Mutating an antibody Fv against a DtxR-type helix-turn-helix protein

A tyrosine on one of the target's helices, with a leucine one turn along, was the landmark of this site: an aromatic, greasy patch among many charged side chains. The target was an HTH DtxR-type domain-containing protein from Lachnospiraceae, possibly just one domain of it, and the binder was an antibody Fv. All the structures and outcomes here came from computer prediction, and none was measured at the bench.

Target sequence: MRRHKNEETESREDYLEAAYVLKLRKGYVRNAMICRYMGYSQASISVGIKMLREDGCLVRDSDGFLDITEKGETLAKKI

Starting design: VH: QVQLQQPGAELVKPGASVKLSCKASGYTKGVIKIHWVKQRPGHGLEWIGEIVLEYGLVNYNEKIQKKATLTADKSSSTAFMQLSSLTSEDSAVYYCARSNLDNVMDVWGAGTTVTVSS VL: DILLTQSPAILSVSPGERVSFSCRASQSAYSRLHWYQQRTNGSPRLLIKYASTLESGIPSRFSGSGSGTDFTLSINSVESEDIANYYCQQGLEYPRTFGSGTKLEIK

Predicted structure:
Amino acid sequence: MRRHKNEETESREDYLEAAYVLKLRKGYVRNAMICRYMGYSQASISVGIKMLREDGCLVRDSDGFLDITEKGETLAKKI
Amino acid sequence: QVQLQQPGAELVKPGASVKLSCKASGYTKGVIKIHWVKQRPGHGLEWIGEIVLEYGLVNYNEKIQKKATLTADKSSSTAFMQLSSLTSEDSAVYYCARSNLDNVMDVWGAGTTVTVSS
Amino acid sequence: DILLTQSPAILSVSPGERVSFSCRASQSAYSRLHWYQQRTNGSPRLLIKYASTLESGIPSRFSGSGSGTDFTLSINSVESEDIANYYCQQGLEYPRTFGSGTKLEIK
């Protein structure tokens, strides 16, 4: 059951979980894949991904691939 | 500091099966994937597949004849690869290699040499 | 599938020379291309990850460059311990694939 999305922290957790699941199943992850997975706008995904990068949970390379940091993995496993 | 332990050799008869083990030990952070790589004598490296130890999630190389079934025992940090219906073309060294989610194989086992002989 | 073509199959050089290994991908692997060394009777050993990042513990004489479809591994001054086979590997898509390898020999 998905948690109610009435807090910014909960939305960031959903984006992190999506990135984690996609990385496990596909071997790589980009913003467009997260948009398709979650059904959210590209603008919403960009904001959420930016917050996760600022929190040290994700990094993005120059080609737009997202990698999950050790901090991000730890947090994703608890979700 | 992660280490992967593999048995050194297996001698098996054609048509039989063999189950190879790869035990991960040492300090480990994050998700561990175990990759399996085949190398026949005088040949290069061929990726067989991978398994995520914590979840048992597998990905196989669909371009080659399926001989392998990957399993894992999370409690012992051990990955297994069962090879079935063995022929002489299955005689090879089989490596396991570790990665995290970045899929970079940064730690390799010493390999298990499988010899299929009558 | 991303097919990796390595050339040449054999490189023969003198100690101290600079040597370069070529790996070409059949379609873009971006920078998700890794290089491994395998000495005779040894296991593969990661040298370079993400096309150009030197793995910890690997001598600085090794370097990597390239992106997309053309990648190069270089040794700026070959030593006798560098006698080995060298493989590229793409880490972008499934199945993971390796190049056919280039054997380095010392004259």

Numbering runs sequentially along each chain, without an antibody numbering scheme. H: and L: mark the binder's heavy and light chains, and residues without a prefix belong to the target. At the start, the heavy chain covered the helices bearing Tyr20, Leu24, Glu70 and Glu73, while the light chain lay over the Lys26 to Tyr28 turn and the strands around Phe65.

Round 1. H:leucine 57 to glutamate came together with L:arginine 32 to glutamate, and predicted binding fell far below that of the starting design. H:Leu57, in CDR-H2, had rested against Leu24. L:Arg32, in CDR-L1, had formed salt bridges with Asp61 and Asp67 and leaned on Phe65, despite the like charge of Lys23 nearby. The variant could not be placed reliably. A carboxylate seemed ill suited to either a leucine neighbour or an acidic patch, but the two effects could not be separated.

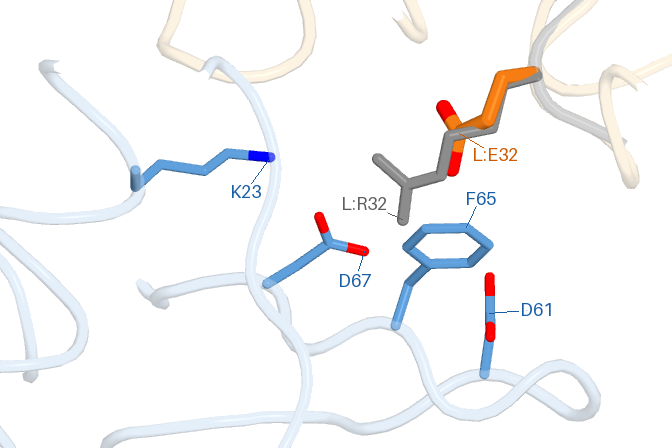
L:arginine 32 to glutamate, laid onto the earlier pose near Lys23, Asp61, Phe65 and Asp67, with the old side chain gray, the new one orange and target residues blue. Throughout, dashed lines are the polar contacts of just the one model drawn; the text follows the consensus of the predictions, so the two can differ.

Round 2. The variant with H:leucine 57 to phenylalanine was expected to bind far less tightly than the starting design. The mutation kept a hydrophobic group at the position facing Leu24, yet no dependable binding mode emerged. Shape may therefore have mattered as well as greasiness, with a broad, rigid ring fitting poorly where a branched chain had sat.

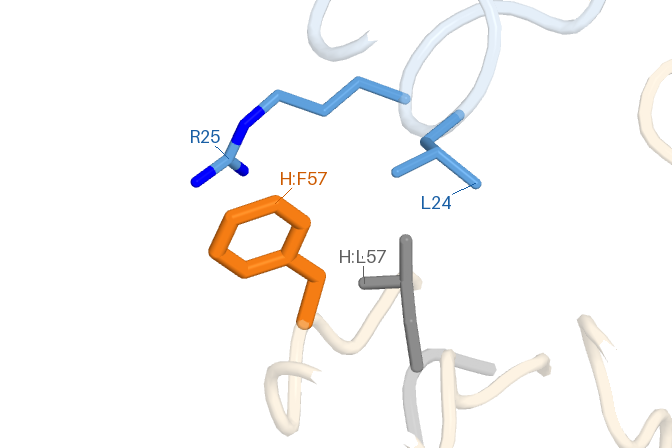
H:leucine 57 to phenylalanine, beside Leu24 and Arg25.

Round 3. L:arginine 32 to leucine was predicted to reduce affinity sharply relative to the starting design. Leucine could in principle have kept the contact with Phe65 and eased the repulsion from Lys23, but it could not pair with Asp61 or Asp67, and the model found no convincing pose. Those salt bridges were apparently worth more than the nearby like charge cost.

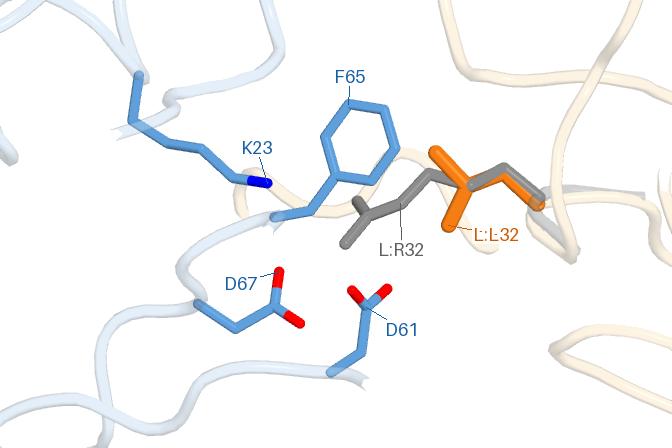
L:arginine 32 to leucine, laid onto the earlier pose near Lys23, Asp61, Phe65 and Asp67.

Round 4. With H:glycine 30 to arginine, modelled binding got much better. The glycine, in CDR-H1, had only grazed Glu73 and Lys77. The arginine lay along Glu70 and Glu73, formed a salt bridge with Glu73 and hydrogen bonded to the backbone of Ile68. Its long, positive side chain seemed to turn unused space beside an acidic helix into an anchor. This became the best design so far.

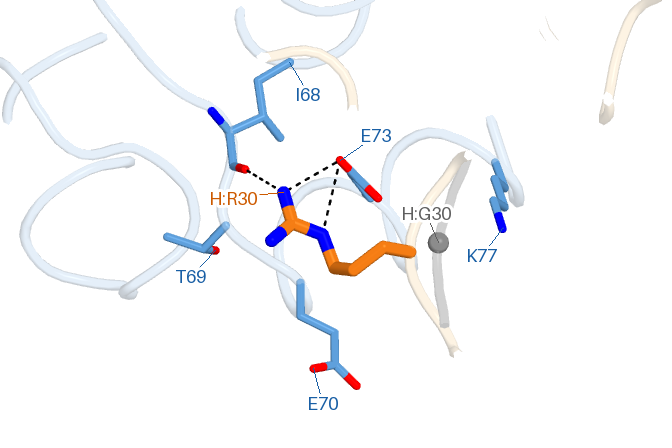
H:glycine 30 to arginine, among Ile68, Glu70, Glu73 and Lys77.

Round 5. On changing H:tyrosine 55 to histidine, predicted binding stayed about where it was. Like the tyrosine, the histidine hydrogen bonded to Tyr20 and nestled against Tyr20 and Leu24, so a smaller polar ring could apparently do the same job in CDR-H2. H:Val31 and H:Glu54 also picked up contact with Lys77, with no net benefit. The mutation was not kept.

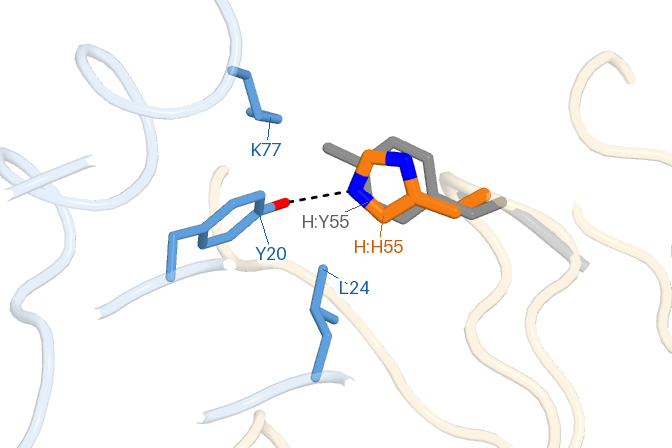
H:tyrosine 55 to histidine, with Tyr20, Leu24 and Lys77.

Round 6. The H:tyrosine 55 to phenylalanine variant was computed to bind much more weakly than the best design so far. The ring still touched Tyr20 and Leu24 and now met Lys77 too, but without the hydroxyl it lost the hydrogen bond to Tyr20. Since histidine had kept that bond and held its ground, the polar link looked like the key feature here.

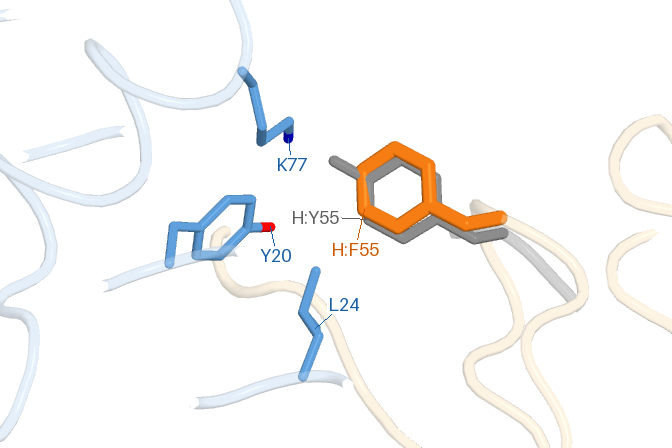
H:tyrosine 55 to phenylalanine, with Tyr20, Leu24 and Lys77.

Round 7. L:tyrosine 94 to phenylalanine was predicted to lower affinity, and it was set aside. Either ring, in CDR-L3, sat against Lys26, so the local contacts did not explain the drop. Elsewhere, H:Val31 and H:Leu101 lost touch with Tyr20, while H:Asp102 gained a salt bridge with Lys23 but also came close to the negative Asp67. The Fv may have settled a little differently.

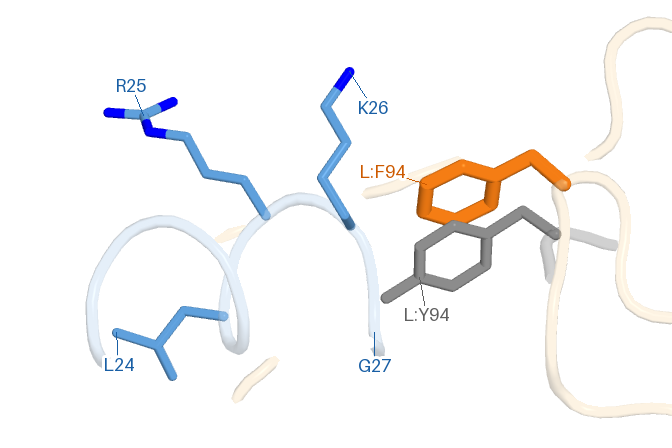
L:tyrosine 94 to phenylalanine, beside the stretch from Leu24 to Gly27.

Round 8. When it came to L:leucine 92 to tryptophan, computed binding got far worse. The leucine, also in CDR-L3, had been tucked against Tyr28 and Phe65, and with tryptophan the position of the Fv became uncertain. An indole can pair well with aromatic neighbours, but this one was probably too bulky for the space.

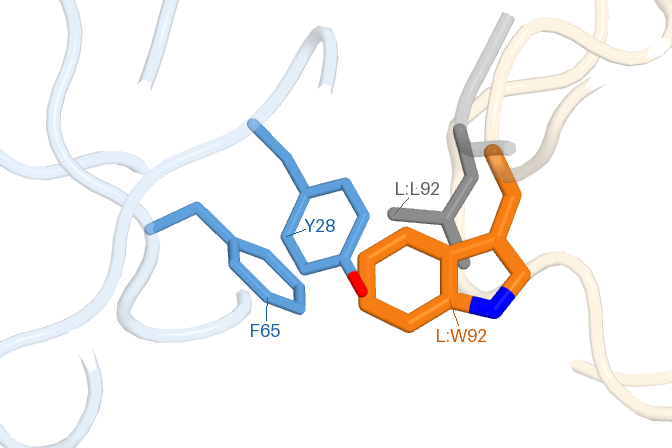
L:leucine 92 to tryptophan, next to Tyr28 and Phe65.

Round 9. H:arginine 30 to glycine was combined with L:tyrosine 94 to phenylalanine, and predicted binding dropped steeply. No trustworthy pose remained. Glycine could supply neither the salt bridge to Glu73 nor the hydrogen bond to Ile68. This variant differed from that of round 7 only at H:30, so the deeper fall pointed again to the value of the arginine.

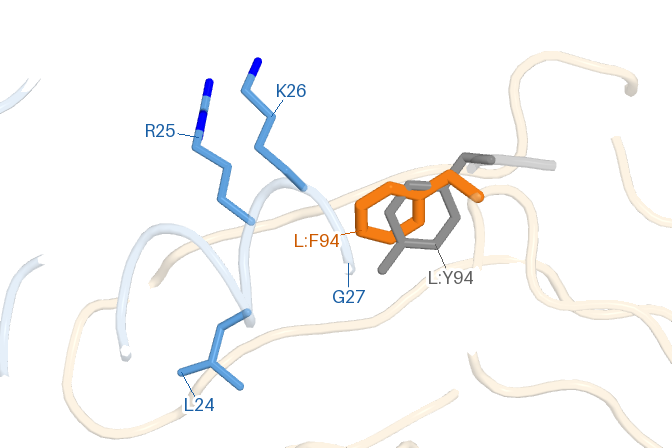
L:tyrosine 94 to phenylalanine, shown with Leu24, Arg25, Lys26 and Gly27.

Round 10. The variant carrying L:tyrosine 30 to arginine was expected to hold the target far more loosely than the best design so far. The tyrosine, in CDR-L1, had lain against Asp63 and Phe65. Although arginine offered a positive charge near target aspartates, the complex could not be modelled with confidence. The flat ring against Phe65 was probably more useful than added charge.

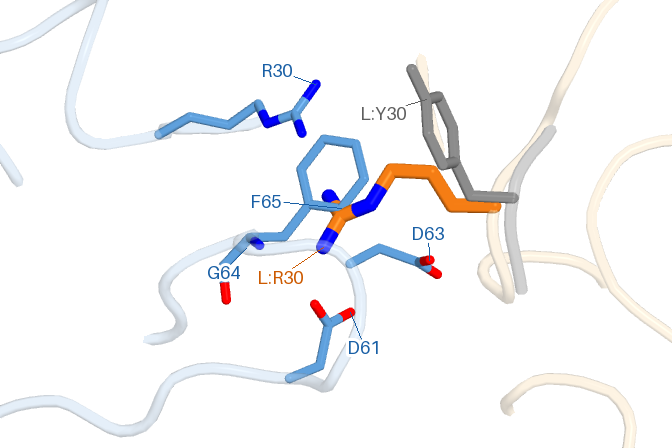
L:tyrosine 30 to arginine, laid onto the earlier pose near Asp61, Asp63 and Phe65.

Round 11. H:aspartate 102 to asparagine, together with L:arginine 96 to leucine, was predicted to enhance affinity. The aspartate, in CDR-H3, had only brushed Lys23, whereas the asparagine hydrogen bonded to both Lys23 and Asp67. A neutral amide can donate and accept hydrogen bonds, which plausibly suited these oppositely charged neighbours. L:Arg96 had scarcely reached Gly27, and the leucine made no lasting target contact. L:Tyr94 gained contact with Gly27, while H:Val31 and H:Leu101 slipped off Tyr20. Neither mutation could be credited alone, and both were carried forward.

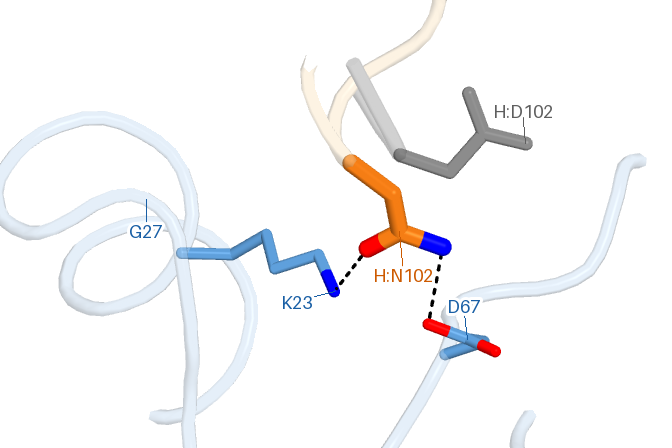
H:aspartate 102 to asparagine, with Lys23, Gly27 and Asp67.

Round 12. With H:arginine 30 to lysine and L:leucine 96 to arginine, modelled binding got much worse. The lysine kept the charge but hardly met Glu70 and Glu73, giving up the salt bridge, the bond to Ile68 and contact with Thr69. The restored L:Arg96 hydrogen bonded to the backbone of Lys26, yet L:Tyr94 came away from Lys26 and Gly27, and H:Lys29 from Glu70. The lost contacts suggested that lysine lacked arginine's reach and hydrogen bonding range, though either mutation could have contributed.

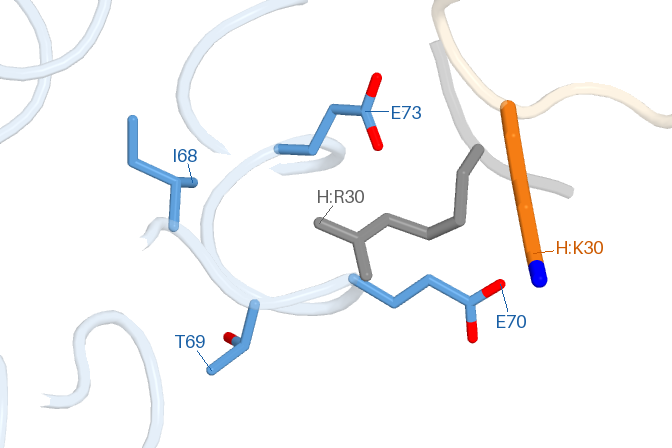
H:arginine 30 to lysine, with Ile68, Thr69, Glu70 and Glu73.

Round 13. H:tyrosine 55 to histidine was tried on the design from round 11, and predicted binding went up. The histidine kept the hydrogen bond and contact with Tyr20 while trading Leu24 for Lys77. H:Val31 and H:Leu101 returned to Tyr20, the latter leaving Leu24, and H:Asn59 gained a hydrogen bond to the Leu24 backbone. The smaller ring may have let the heavy chain seat better. Neutral in round 5, the mutation evidently depended on its background, and this time it was kept.

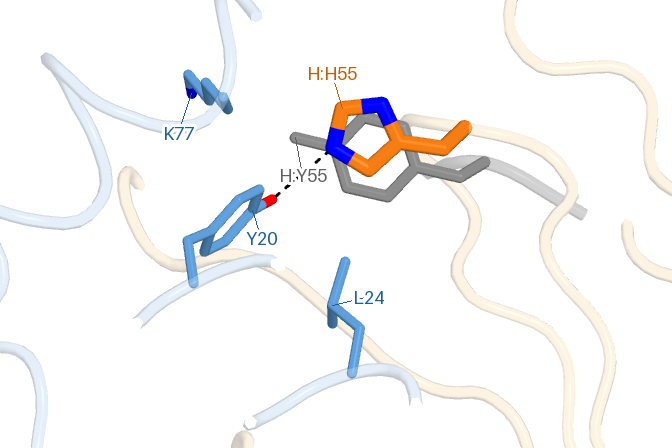
H:tyrosine 55 to histidine, alongside Tyr20, Leu24 and Lys77.

Round 14. The L:tyrosine 94 to phenylalanine variant of this new design was expected to bind about as well as its parent. The ring stayed against Lys26 and Gly27 and also touched Arg25. The hydroxyl seemed dispensable here, unlike in round 7, for reasons the contacts left unclear. The tyrosine stayed.

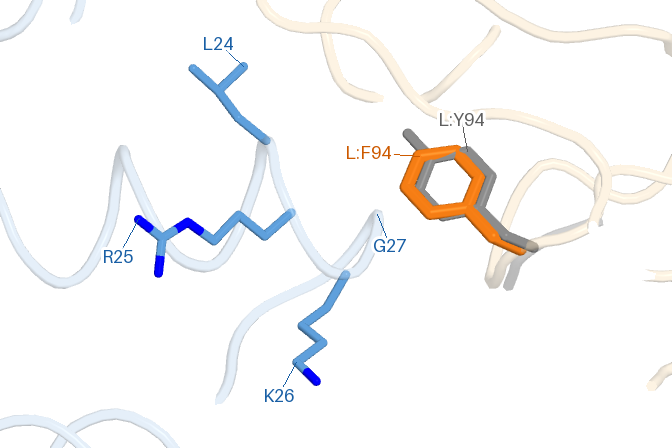
L:tyrosine 94 to phenylalanine, against Arg25, Lys26 and Gly27.

Round 15. H:lysine 29 to arginine plus L:glutamate 93 to isoleucine was predicted to preserve affinity. The arginine kept the lysine's contact with Glu70 and added a salt bridge. The glutamate had only skimmed Lys26 and Tyr28, and the isoleucine had no consistent target partner. Both positions may have been too peripheral to matter, or their effects may have cancelled. Neither mutation was kept.

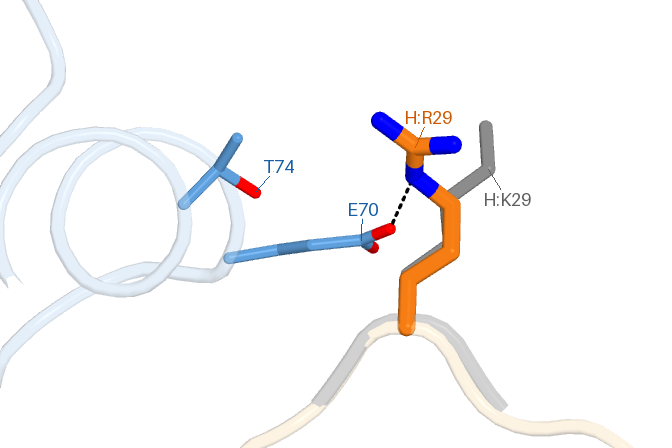
H:lysine 29 to arginine, near Glu70 and Thr74.

Round 16. As for L:leucine 92 to aspartate, computed binding got far worse. The leucine's close fit against Tyr28 and Phe65 gave way to glancing contact with those rings and Lys26, and a new backbone hydrogen bond from L:Ser31 to Asp63 did not compensate. Together with round 8, this suggested a need for a hydrophobic side chain of moderate size.

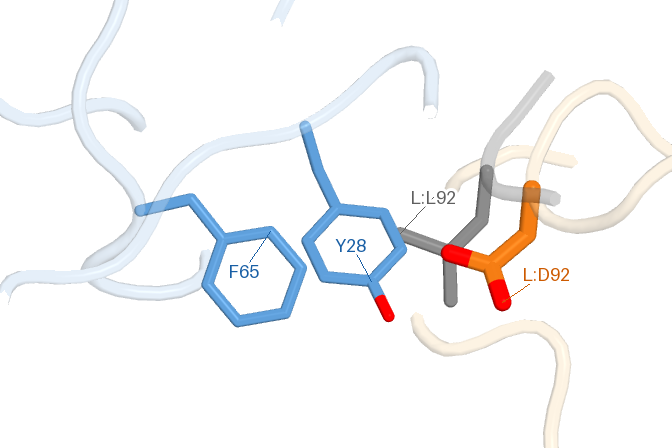
L:leucine 92 to aspartate, next to Tyr28 and Phe65.

The best design overall came from round 13 and carried H:Arg30, H:His55, H:Asn102 and L:Leu96. It had a confidently modelled interface and was predicted to bind far better than the starting design.

Final design: VH: QVQLQQPGAELVKPGASVKLSCKASGYTKRVIKIHWVKQRPGHGLEWIGEIVLEHGLVNYNEKIQKKATLTADKSSSTAFMQLSSLTSEDSAVYYCARSNLNNVMDVWGAGTTVTVSS VL: DILLTQSPAILSVSPGERVSFSCRASQSAYSRLHWYQQRTNGSPRLLIKYASTLESGIPSRFSGSGSGTDFTLSINSVESEDIANYYCQQGLEYPLTFGSGTKLEIK

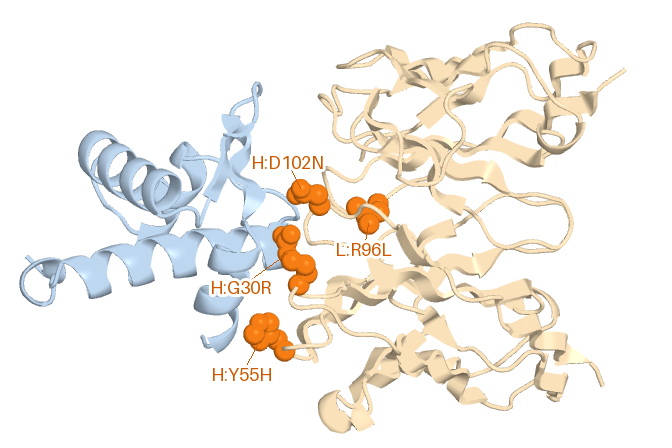
The whole final complex, with the target pale blue, the binder pale orange and side chains that differ from the start as orange spheres.

For this target, the predictions favored arginine at H:30, reaching Glu73 and the Ile68 backbone, and arginine at L:32, pairing with Asp61 and Asp67. Tyr20 called for a hydrogen bonding ring at H:55, with histidine matching or beating tyrosine. The hydrophobic spots were best served by leucine at H:57 against Leu24, leucine at L:92 against Tyr28 and Phe65, and tyrosine at L:30 over Phe65. A neutral amide at H:102 between Lys23 and Asp67 was favored too, though only tested alongside L:Leu96, and tyrosine was the safer ring at L:94. The predictions argued against putting bulky rings or acids in place of the leucines at H:57 and L:92, removing the hydrogen bond to Tyr20, replacing either anchoring arginine, or trading the ring at L:30 for a charge.